Changes to a nanobody against a DUF1905 domain-containing protein

Target, a DUF1905 domain-containing protein: MVTFSTTLLQLGNNVGIEVPEDIVLGFGVGKRVPVIVTIAGYSYPSTTAVMGGKFLLPLAKEHREASGVSGGETHEVTLTHDTSSRETPVPDDLAEALGTAGVREVFDGLAPSKRKEHVWQVESAKAEATRERRIAKIVDSLG

Starting nanobody, numbered sequentially along the chain: EVQLVESGGGLVQAGGSLRLSCVASGISLEDKSLAWYRQPPGNERDWVATILEDFILYADSVKGRFTVSRDNAKNTLYLQMNSLEPEDTATYYCWDQDHDIWGQGTLVTVSS

Here is the predicted structure of the unmutated complex.
């Protein structure tokens, strides 16, 4: 886990966090590092995007609204290596449901963070009936 | 299967324009981190531009001359190249960073 201070980049209507190269490579997993980003007490999963020797983490509108941050502000950012983000296994029951409905390819085409959120929703269910309902909701949302 | 296919390359005189297309099949390009790279003859692949959600960033060498756009309805990434120079001669590649998938490339030759 690494903490650094940075000024959030305002790029048109978008905001990004530039991550220094030495921090990215310091994780020891290459240039596309899946991380949990913590800023202003708010956390979200992301992966560094490679841009000609520079590295960015998108700070999407939903995360800006939840954290209360804006482009041009200076914040402390903490990055934790997210060992589950890039290749989050799809649970067997979710995989079967996606396949049966013919939407597994649609699911695999989602952004990594969206796939991780869906898997988290399924795996965090305490009751089997709740788990089944969440799987059905995910499948229906992709149909 | 997931594929990216570039097209639109060709021979053009300096000062001319070309529009490259990168069509995806088997995957939606919406919300993907996508990039254009180019490989000049006998050289390494150089970054040209990246689109990340609504971020678009360009290499300094092409800023103001090249424009990236994405048409979600056609599942296509575009590179509009204006004011072309002989130094822009290269094979141009489309890259999906999220799945680490490259296209086969399209050759652009700019003659003086």
């Amino acid at each position: 886990m690494v903490t650094f201070s940075t000024t959030l980049l305002q790029l048109g209507n978008n905001v990004g966090i530039e991550v220094p190269e030495d921090i990215v490579l310091g994780f020891g997993v290459g240039k596309r590092v899946p991380v949990i980003v913590t800023i202003a007490g708010y956390s979200y999963p992301s992966t560094t995007a490679v841009m000609g020797g520079k590295f960015l983490l998108p700070l999407a509108k939903e995360h800006r609204e939840a954290s209360g941050v804006s482009g041009g502000e200076t914040h402390e950012v903490t990055l934790t290596h997210d060992t589950s983000s890039r290749e989050t296994p799809v649970p067997d029951d979710l995989a079967e449901a996606l396949g049966t409905a013919g939407v597994r390819e649609v699911f695999d085409g989602l952004a990594p963070s969206k796939r991780k959120e869906h898997v988290w929703q399924v795996e965090s269910a305490k009751a089997e009936a709740t788990r089944e309902r969440r799987i059905a909701k995910i499948v229906d949302s992709l149909g | 299967e997931v594929q990216l296919v570039e097209s639109g390359g060709g021979l053009v005189q300096a000062g001319g324009s070309l529009r490259l297309s990168c069509v995806a099949s088997g995957i939606s390009l919406e919300d993907k981190s996508l990039a254009w790279y180019r490989q000049p003859p006998g050289n390494e692949r150089d970054w040209v531009a990246t689109i990340l959600e609504d971020f678009i960033l360009y290499a300094d060498s092409v800023k103001g001359r090249f424009t990236v756009s994405r048409d979600n309805a056609k599942n296509t990434l575009y590179l509009q190249m204006n004011s072309l120079e002989p130094e822009d001669t290269a094979t141009y590649y489309c890259w999906d960073q999220d799945h680490d998938i490259w296209g086969q490339g399209t050759l652009v030759t700019v003659s003086s």

All structures and outcomes here are computed predictions, and none has been measured in an experiment.

1. Glycine in place of the binder's Asp31, in CDR1, is predicted to be harmless, ranking about level with the starting design. Neither residue keeps a steady contact with the target, which may be why the side chain is not missed. Elsewhere, binder Glu53 meets target Pro58 and binder Gln97 gains a backbone hydrogen bond to target Arg32, without evident benefit. The starting design stays.

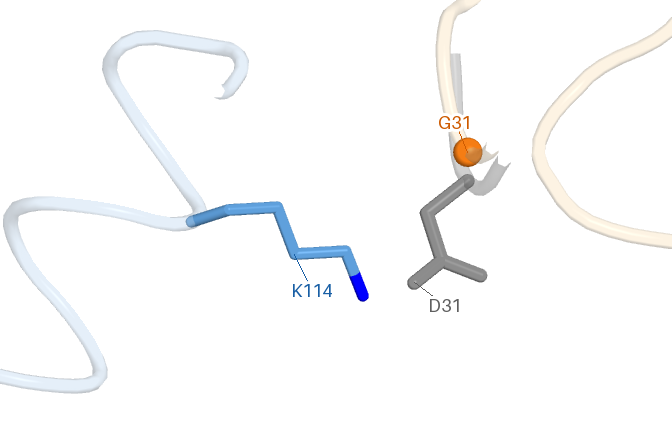
Glycine in place of binder Asp31, shown with target Lys114; close-ups have the old side chain in gray, the new one in orange and target residues in blue. Only one of the repeated predictions is pictured each time, with dashes for its possible hydrogen bonds; the discussion ignores those that don't recur across predictions.

2. With arginine in place of the binder's Phe55, in CDR2, predicted binding is weaker. The phenyl ring lies against target Leu11, Asn14, Val15, Gly16 and Leu56, whereas the arginine mutant cannot be placed on the target reliably. This largely nonpolar patch probably offers a charged group little in return for the water it must shed. Phe55 stays.

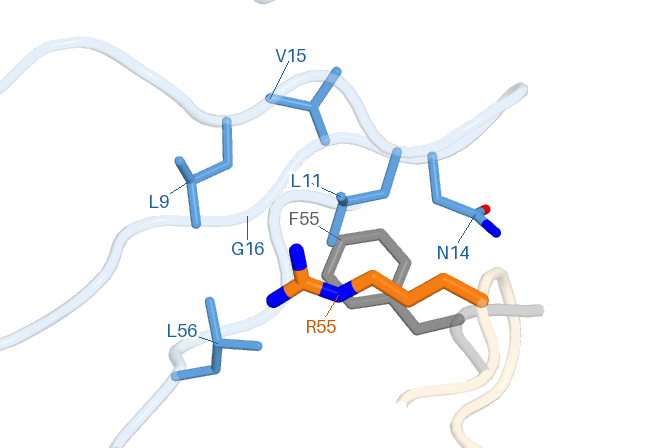
Arginine in place of binder Phe55, overlaid on the starting pose with target Leu9, Leu11, Asn14, Val15, Gly16 and Leu56.

3. Valine in place of the binder's Ser33, in CDR1, is expected to help. Serine only grazes target Ala49, while valine rests against both Ala49 and Arg32 of the target. Its methyl groups plausibly suit alanine and the hydrocarbon stem of arginine better than a hydroxyl does. Although the binder's framework Trp47 loses contact with target Met51, this mutant becomes the best design so far.

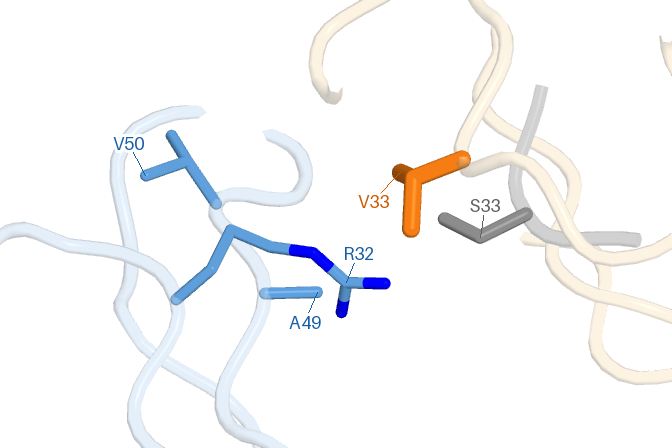
Valine in place of binder Ser33, with target Arg32, Ala49 and Val50.

4. A mutant with tyrosine in place of Phe55 and valine in place of Leu57, both in the binder's CDR2, ranks better. Either ring at 55 contacts target Asn14, Val15, Met51 and Pro58, but tyrosine adds hydrogen bonds to the target backbone at Val15 and Gly16. The smaller Val57 keeps leucine's contacts with target Leu11 and Met51, and binder Trp47 returns to that methionine. Either change could account for the gain, and both are carried forward.

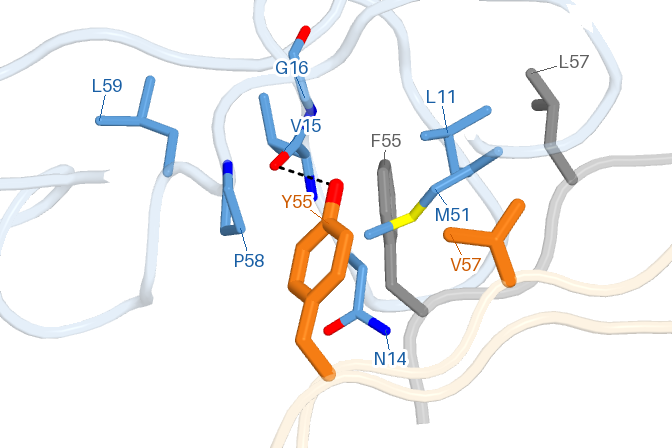
Tyrosine in place of binder Phe55 and valine in place of Leu57, with target Leu11, Asn14, Val15, Gly16, Met51 and Pro58.

5. Leucine in place of the binder's Tyr55, together with asparagine in place of His99 in CDR3, is predicted to be helpful. Leucine gives up tyrosine's hydrogen bonds and settles among target Leu11, Gly16, Met51, Leu56 and Pro58. Nearby, binder Leu52 and Glu53 reach target Pro58, and the backbone hydrogen bond to target Asn14 passes from binder Ile56 to Asp54. Neither residue at 99 holds a steady contact here. Better nonpolar fit at 55 is a reasonable inference, though this mutant cannot separate the changes. Both are kept.

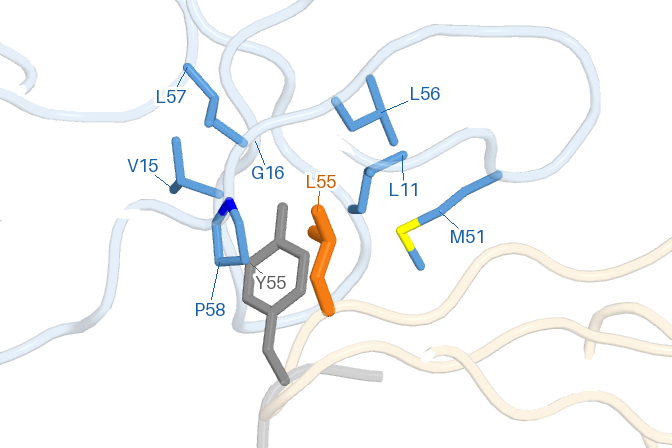
Leucine in place of binder Tyr55, with target Leu11, Val15, Gly16, Met51, Leu56 and Pro58.

6. Putting serine in place of Val33 and phenylalanine in place of Leu55 in the binder is expected to hurt. Valine's packing against target Arg32 gives way to glancing contacts. Phenylalanine covers much of leucine's patch but misses target Leu11, and binder Glu53 leaves target Pro58. Either reversion may contribute, and neither is kept.

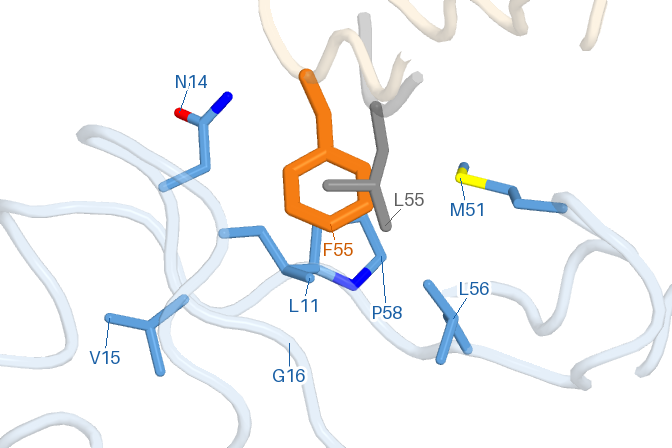
Phenylalanine in place of binder Leu55, with target Leu11, Asn14, Val15, Gly16, Met51, Leu56 and Pro58.

7. With alanine in place of the binder's Ile56, in CDR2, predicted binding is stronger. Isoleucine only brushes target Leu11 and Met51, and alanine brushes just Leu11, so the contacts do not explain the gain. This mutant becomes the best design so far.

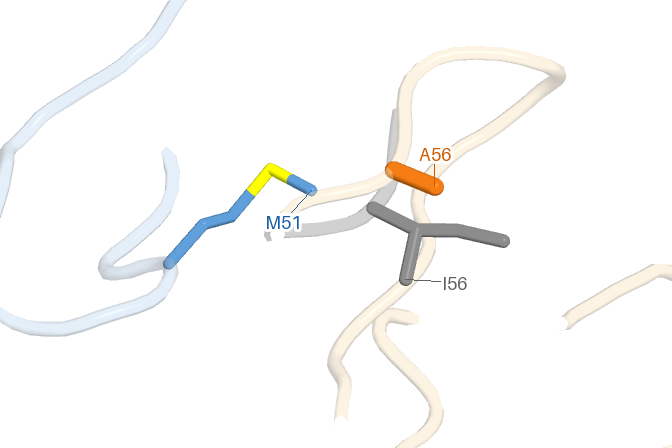
Alanine in place of binder Ile56, with target Met51.

8. Lysine in place of the binder's Val33 is predicted to be very harmful. Valine sits against target Arg32, whereas the lysine mutant has no dependable bound arrangement. A long, positively charged side chain beside that arginine could bring both repulsion and crowding. Val33 stays.

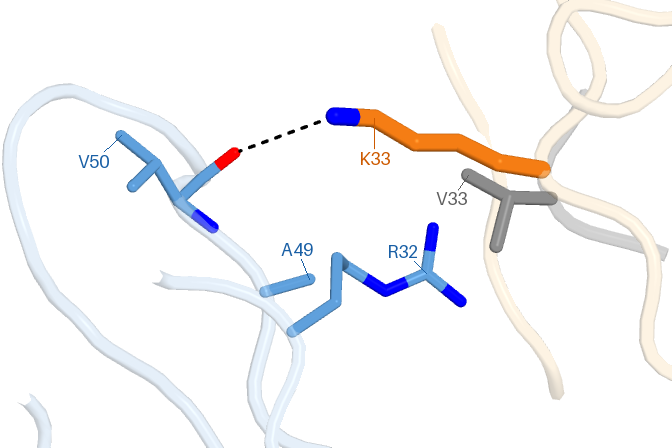
Lysine in place of binder Val33, with target Arg32, Ala49 and Val50.

9. Glycine in place of the binder's Asp31, now in the best design so far, is expected to make little difference. Both residues form a backbone hydrogen bond to target Arg32, which suggests that the acidic side chain is dispensable. Binder Ser28 gains contact with target Trp120 to no clear advantage, and Asp31 remains.

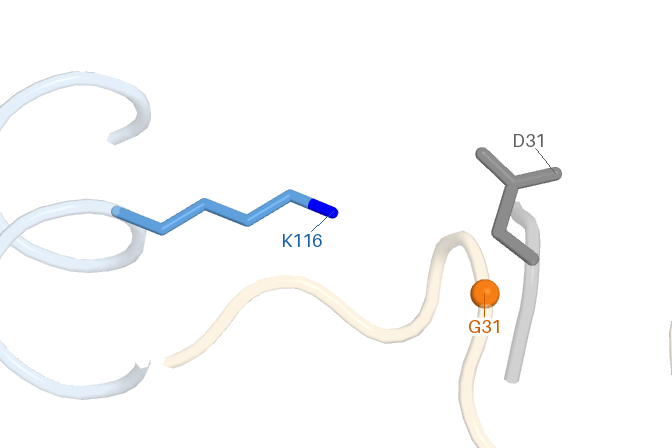
Glycine in place of binder Asp31, with target Lys116.

10. The mutant with tyrosine in place of the binder's Leu55 ranks far worse. In the best design so far, leucine touches target Leu11, Asn14, Val15, Gly16, Met51, Leu56 and Pro58. Tyrosine again hydrogen-bonds to the target backbone at Val15 and Gly16, but loses both target leucines. The backbone hydrogen bonds from binder Asp31 and Asp54 also go, although binder Ala56 takes up the one to target Asn14. Nonpolar fit seems to outweigh tyrosine's hydrogen bonds, a caution against crediting them for mutant 4. Leu55 stays.

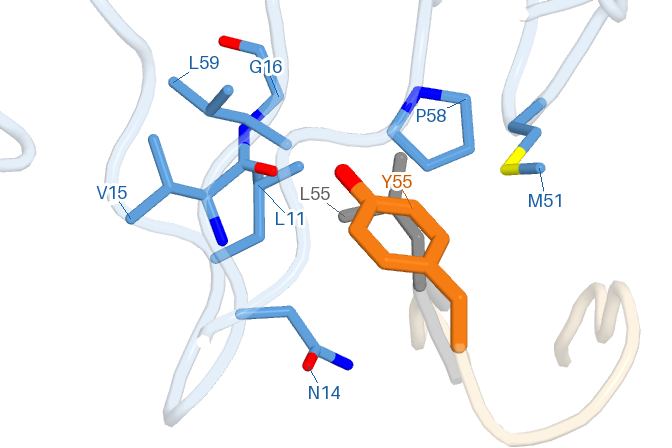
Tyrosine in place of binder Leu55, with target Leu11, Asn14, Val15, Gly16, Met51 and Pro58.

11. Combining glycine in place of Asp31 with phenylalanine in place of Leu55 in the binder gives weaker predicted binding. Glycine preserves the backbone hydrogen bond to target Arg32, and phenylalanine touches the same residues as leucine, but binder Glu53 loses target Pro58. Because glycine alone is neutral, phenylalanine is the likelier cause. Both changes are dropped.

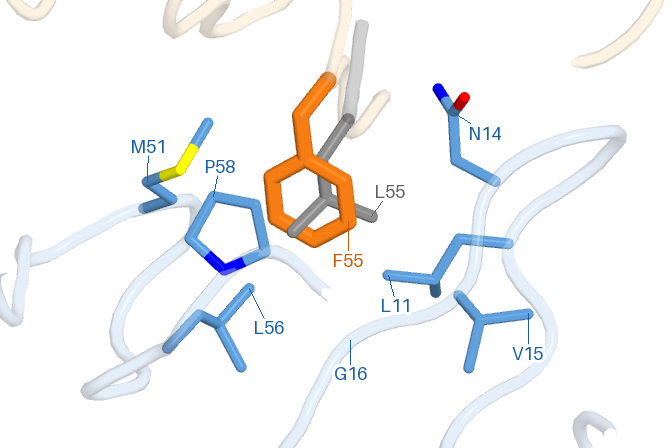
Phenylalanine in place of binder Leu55, among target Leu11, Asn14, Val15, Gly16, Met51, Leu56 and Pro58.

12. Phenylalanine in place of the binder's Leu52, in CDR2, is predicted to be harmless but no improvement. The ring keeps leucine's contacts with target Met51 and Pro58 and extends to target Arg32 and Ala49. There appears to be room for a larger nonpolar group, yet touching more residues does not raise the rank. Leu52 stays.

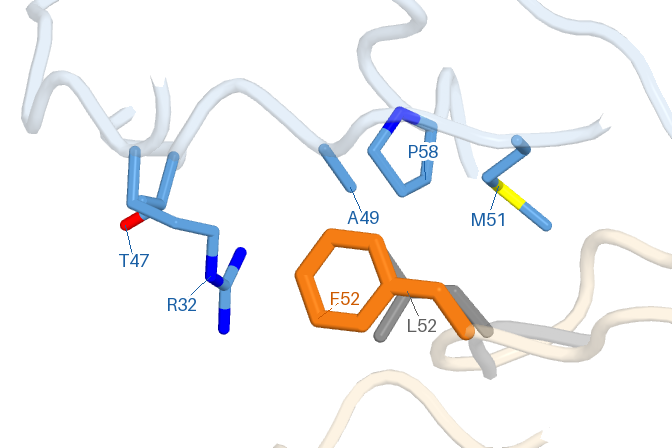
Phenylalanine in place of binder Leu52, with target Arg32, Thr47, Ala49, Met51 and Pro58.

13. On its own, phenylalanine in place of the binder's Leu55 ranks worse. The ring reaches the same target residues, but binder Glu53 comes off target Pro58 and binder Asp54 loses its backbone hydrogen bond to target Asn14. The bulkier, flat side chain may keep the neighboring loop from seating as well. This single change supports the reading of mutant 11, and leucine is retained.

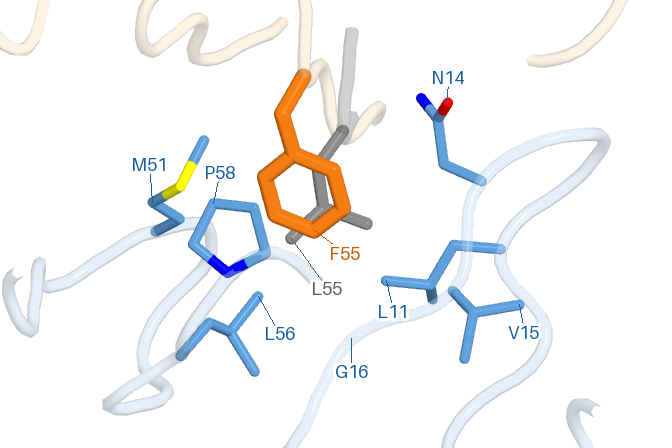
Phenylalanine in place of binder Leu55, beside target Leu11, Asn14, Val15, Gly16, Met51, Leu56 and Pro58.

14. Alanine in place of Leu55 and histidine in place of Ala56, both in the binder, are expected to hurt badly. Of leucine's broad patch, alanine reaches only target Asn14. Histidine holds no steady contact, where Ala56 skims target Leu11. Binder Leu52 also loses target Met51, and binder Asp54 its backbone hydrogen bond, while new packing by binder Val33, Trp47 and Gln97 does not compensate. An uncovered nonpolar patch is a plausible cause, though histidine's share is unknown. Neither change is kept.

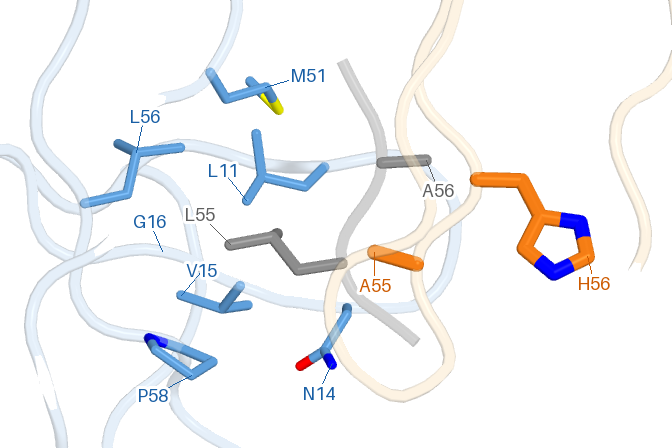
Alanine in place of binder Leu55 and histidine in place of Ala56, with target Leu11, Asn14, Val15, Gly16, Met51, Leu56 and Pro58.

15. In the binder's CDR3, glutamine in place of Asp98 with aspartate in place of Asn99 is predicted to be harmful. Asp98 forms a salt bridge with target Arg32, which neutral glutamine reduces to a hydrogen bond. Asn99 hydrogen-bonds to target Lys114 in the best design so far, but aspartate finds no steady partner despite its complementary charge. Moving the negative charge along by one residue thus seems to compromise both interactions, with their separate costs unresolved. Both changes are dropped.

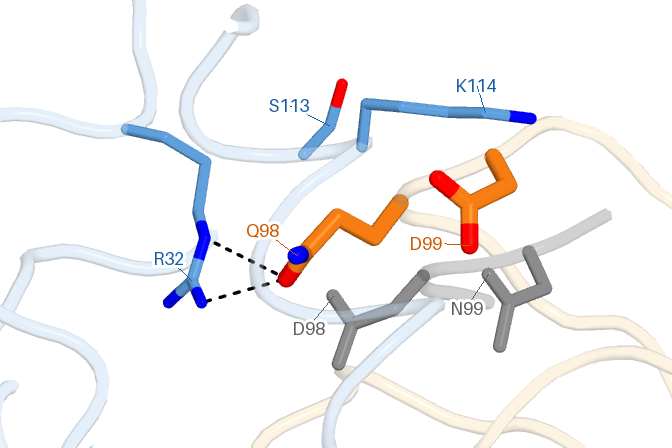
Glutamine in place of binder Asp98 and aspartate in place of Asn99, with target Arg32, Ser113 and Lys114.

The best design overall is mutant 7, which differs from the starting nanobody by Val33, Leu55, Ala56, Val57 and Asn99. It ranks far better than the start, and its interface is predicted with confidence.

Final sequence: EVQLVESGGGLVQAGGSLRLSCVASGISLEDKVLAWYRQPPGNERDWVATILEDLAVYADSVKGRFTVSRDNAKNTLYLQMNSLEPEDTATYYCWDQDNDIWGQGTLVTVSS

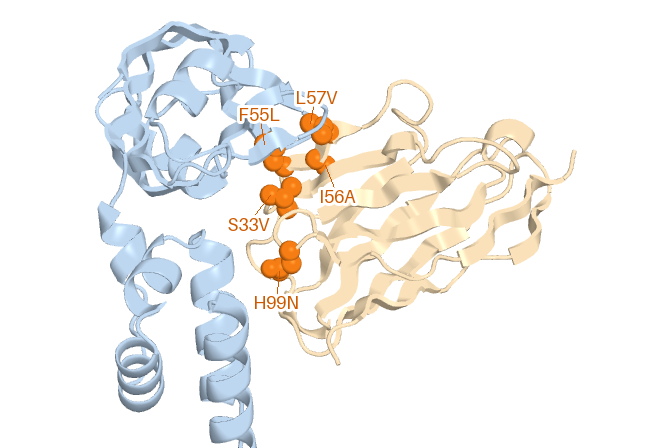
The whole final complex, with the target pale blue, the binder pale orange and side chains that differ from the start as orange spheres.

The predictions favor a binder whose CDR2 covers the target's nonpolar surface around Leu11, Met51, Leu56 and Pro58. Binder position 55 is central, and leucine is the preferred residue among those tried. Around it, Thr50, Val57 and either leucine or phenylalanine at 52 rest on target Met51, while binder Glu53 meets target Pro58 and binder Asp54 makes a backbone hydrogen bond to target Asn14. Alanine is favored over isoleucine at binder position 56, for reasons the contacts leave open.

Target Arg32 is the other focus. The favored binder offers it a compact nonpolar side chain at 33, a negative charge at 98 and a backbone hydrogen bond at 31, where aspartate and glycine serve about equally. Binder Gln97 and Asn99 add modelled hydrogen bonds to the target's Val50 backbone and Lys114, respectively. In the binder, the predictions argue against lysine at 33, arginine at 55 and replacing Leu55 with phenylalanine or tyrosine. They also disfavor alanine at 55 paired with histidine at 56, and shifting the negative charge from 98 to 99.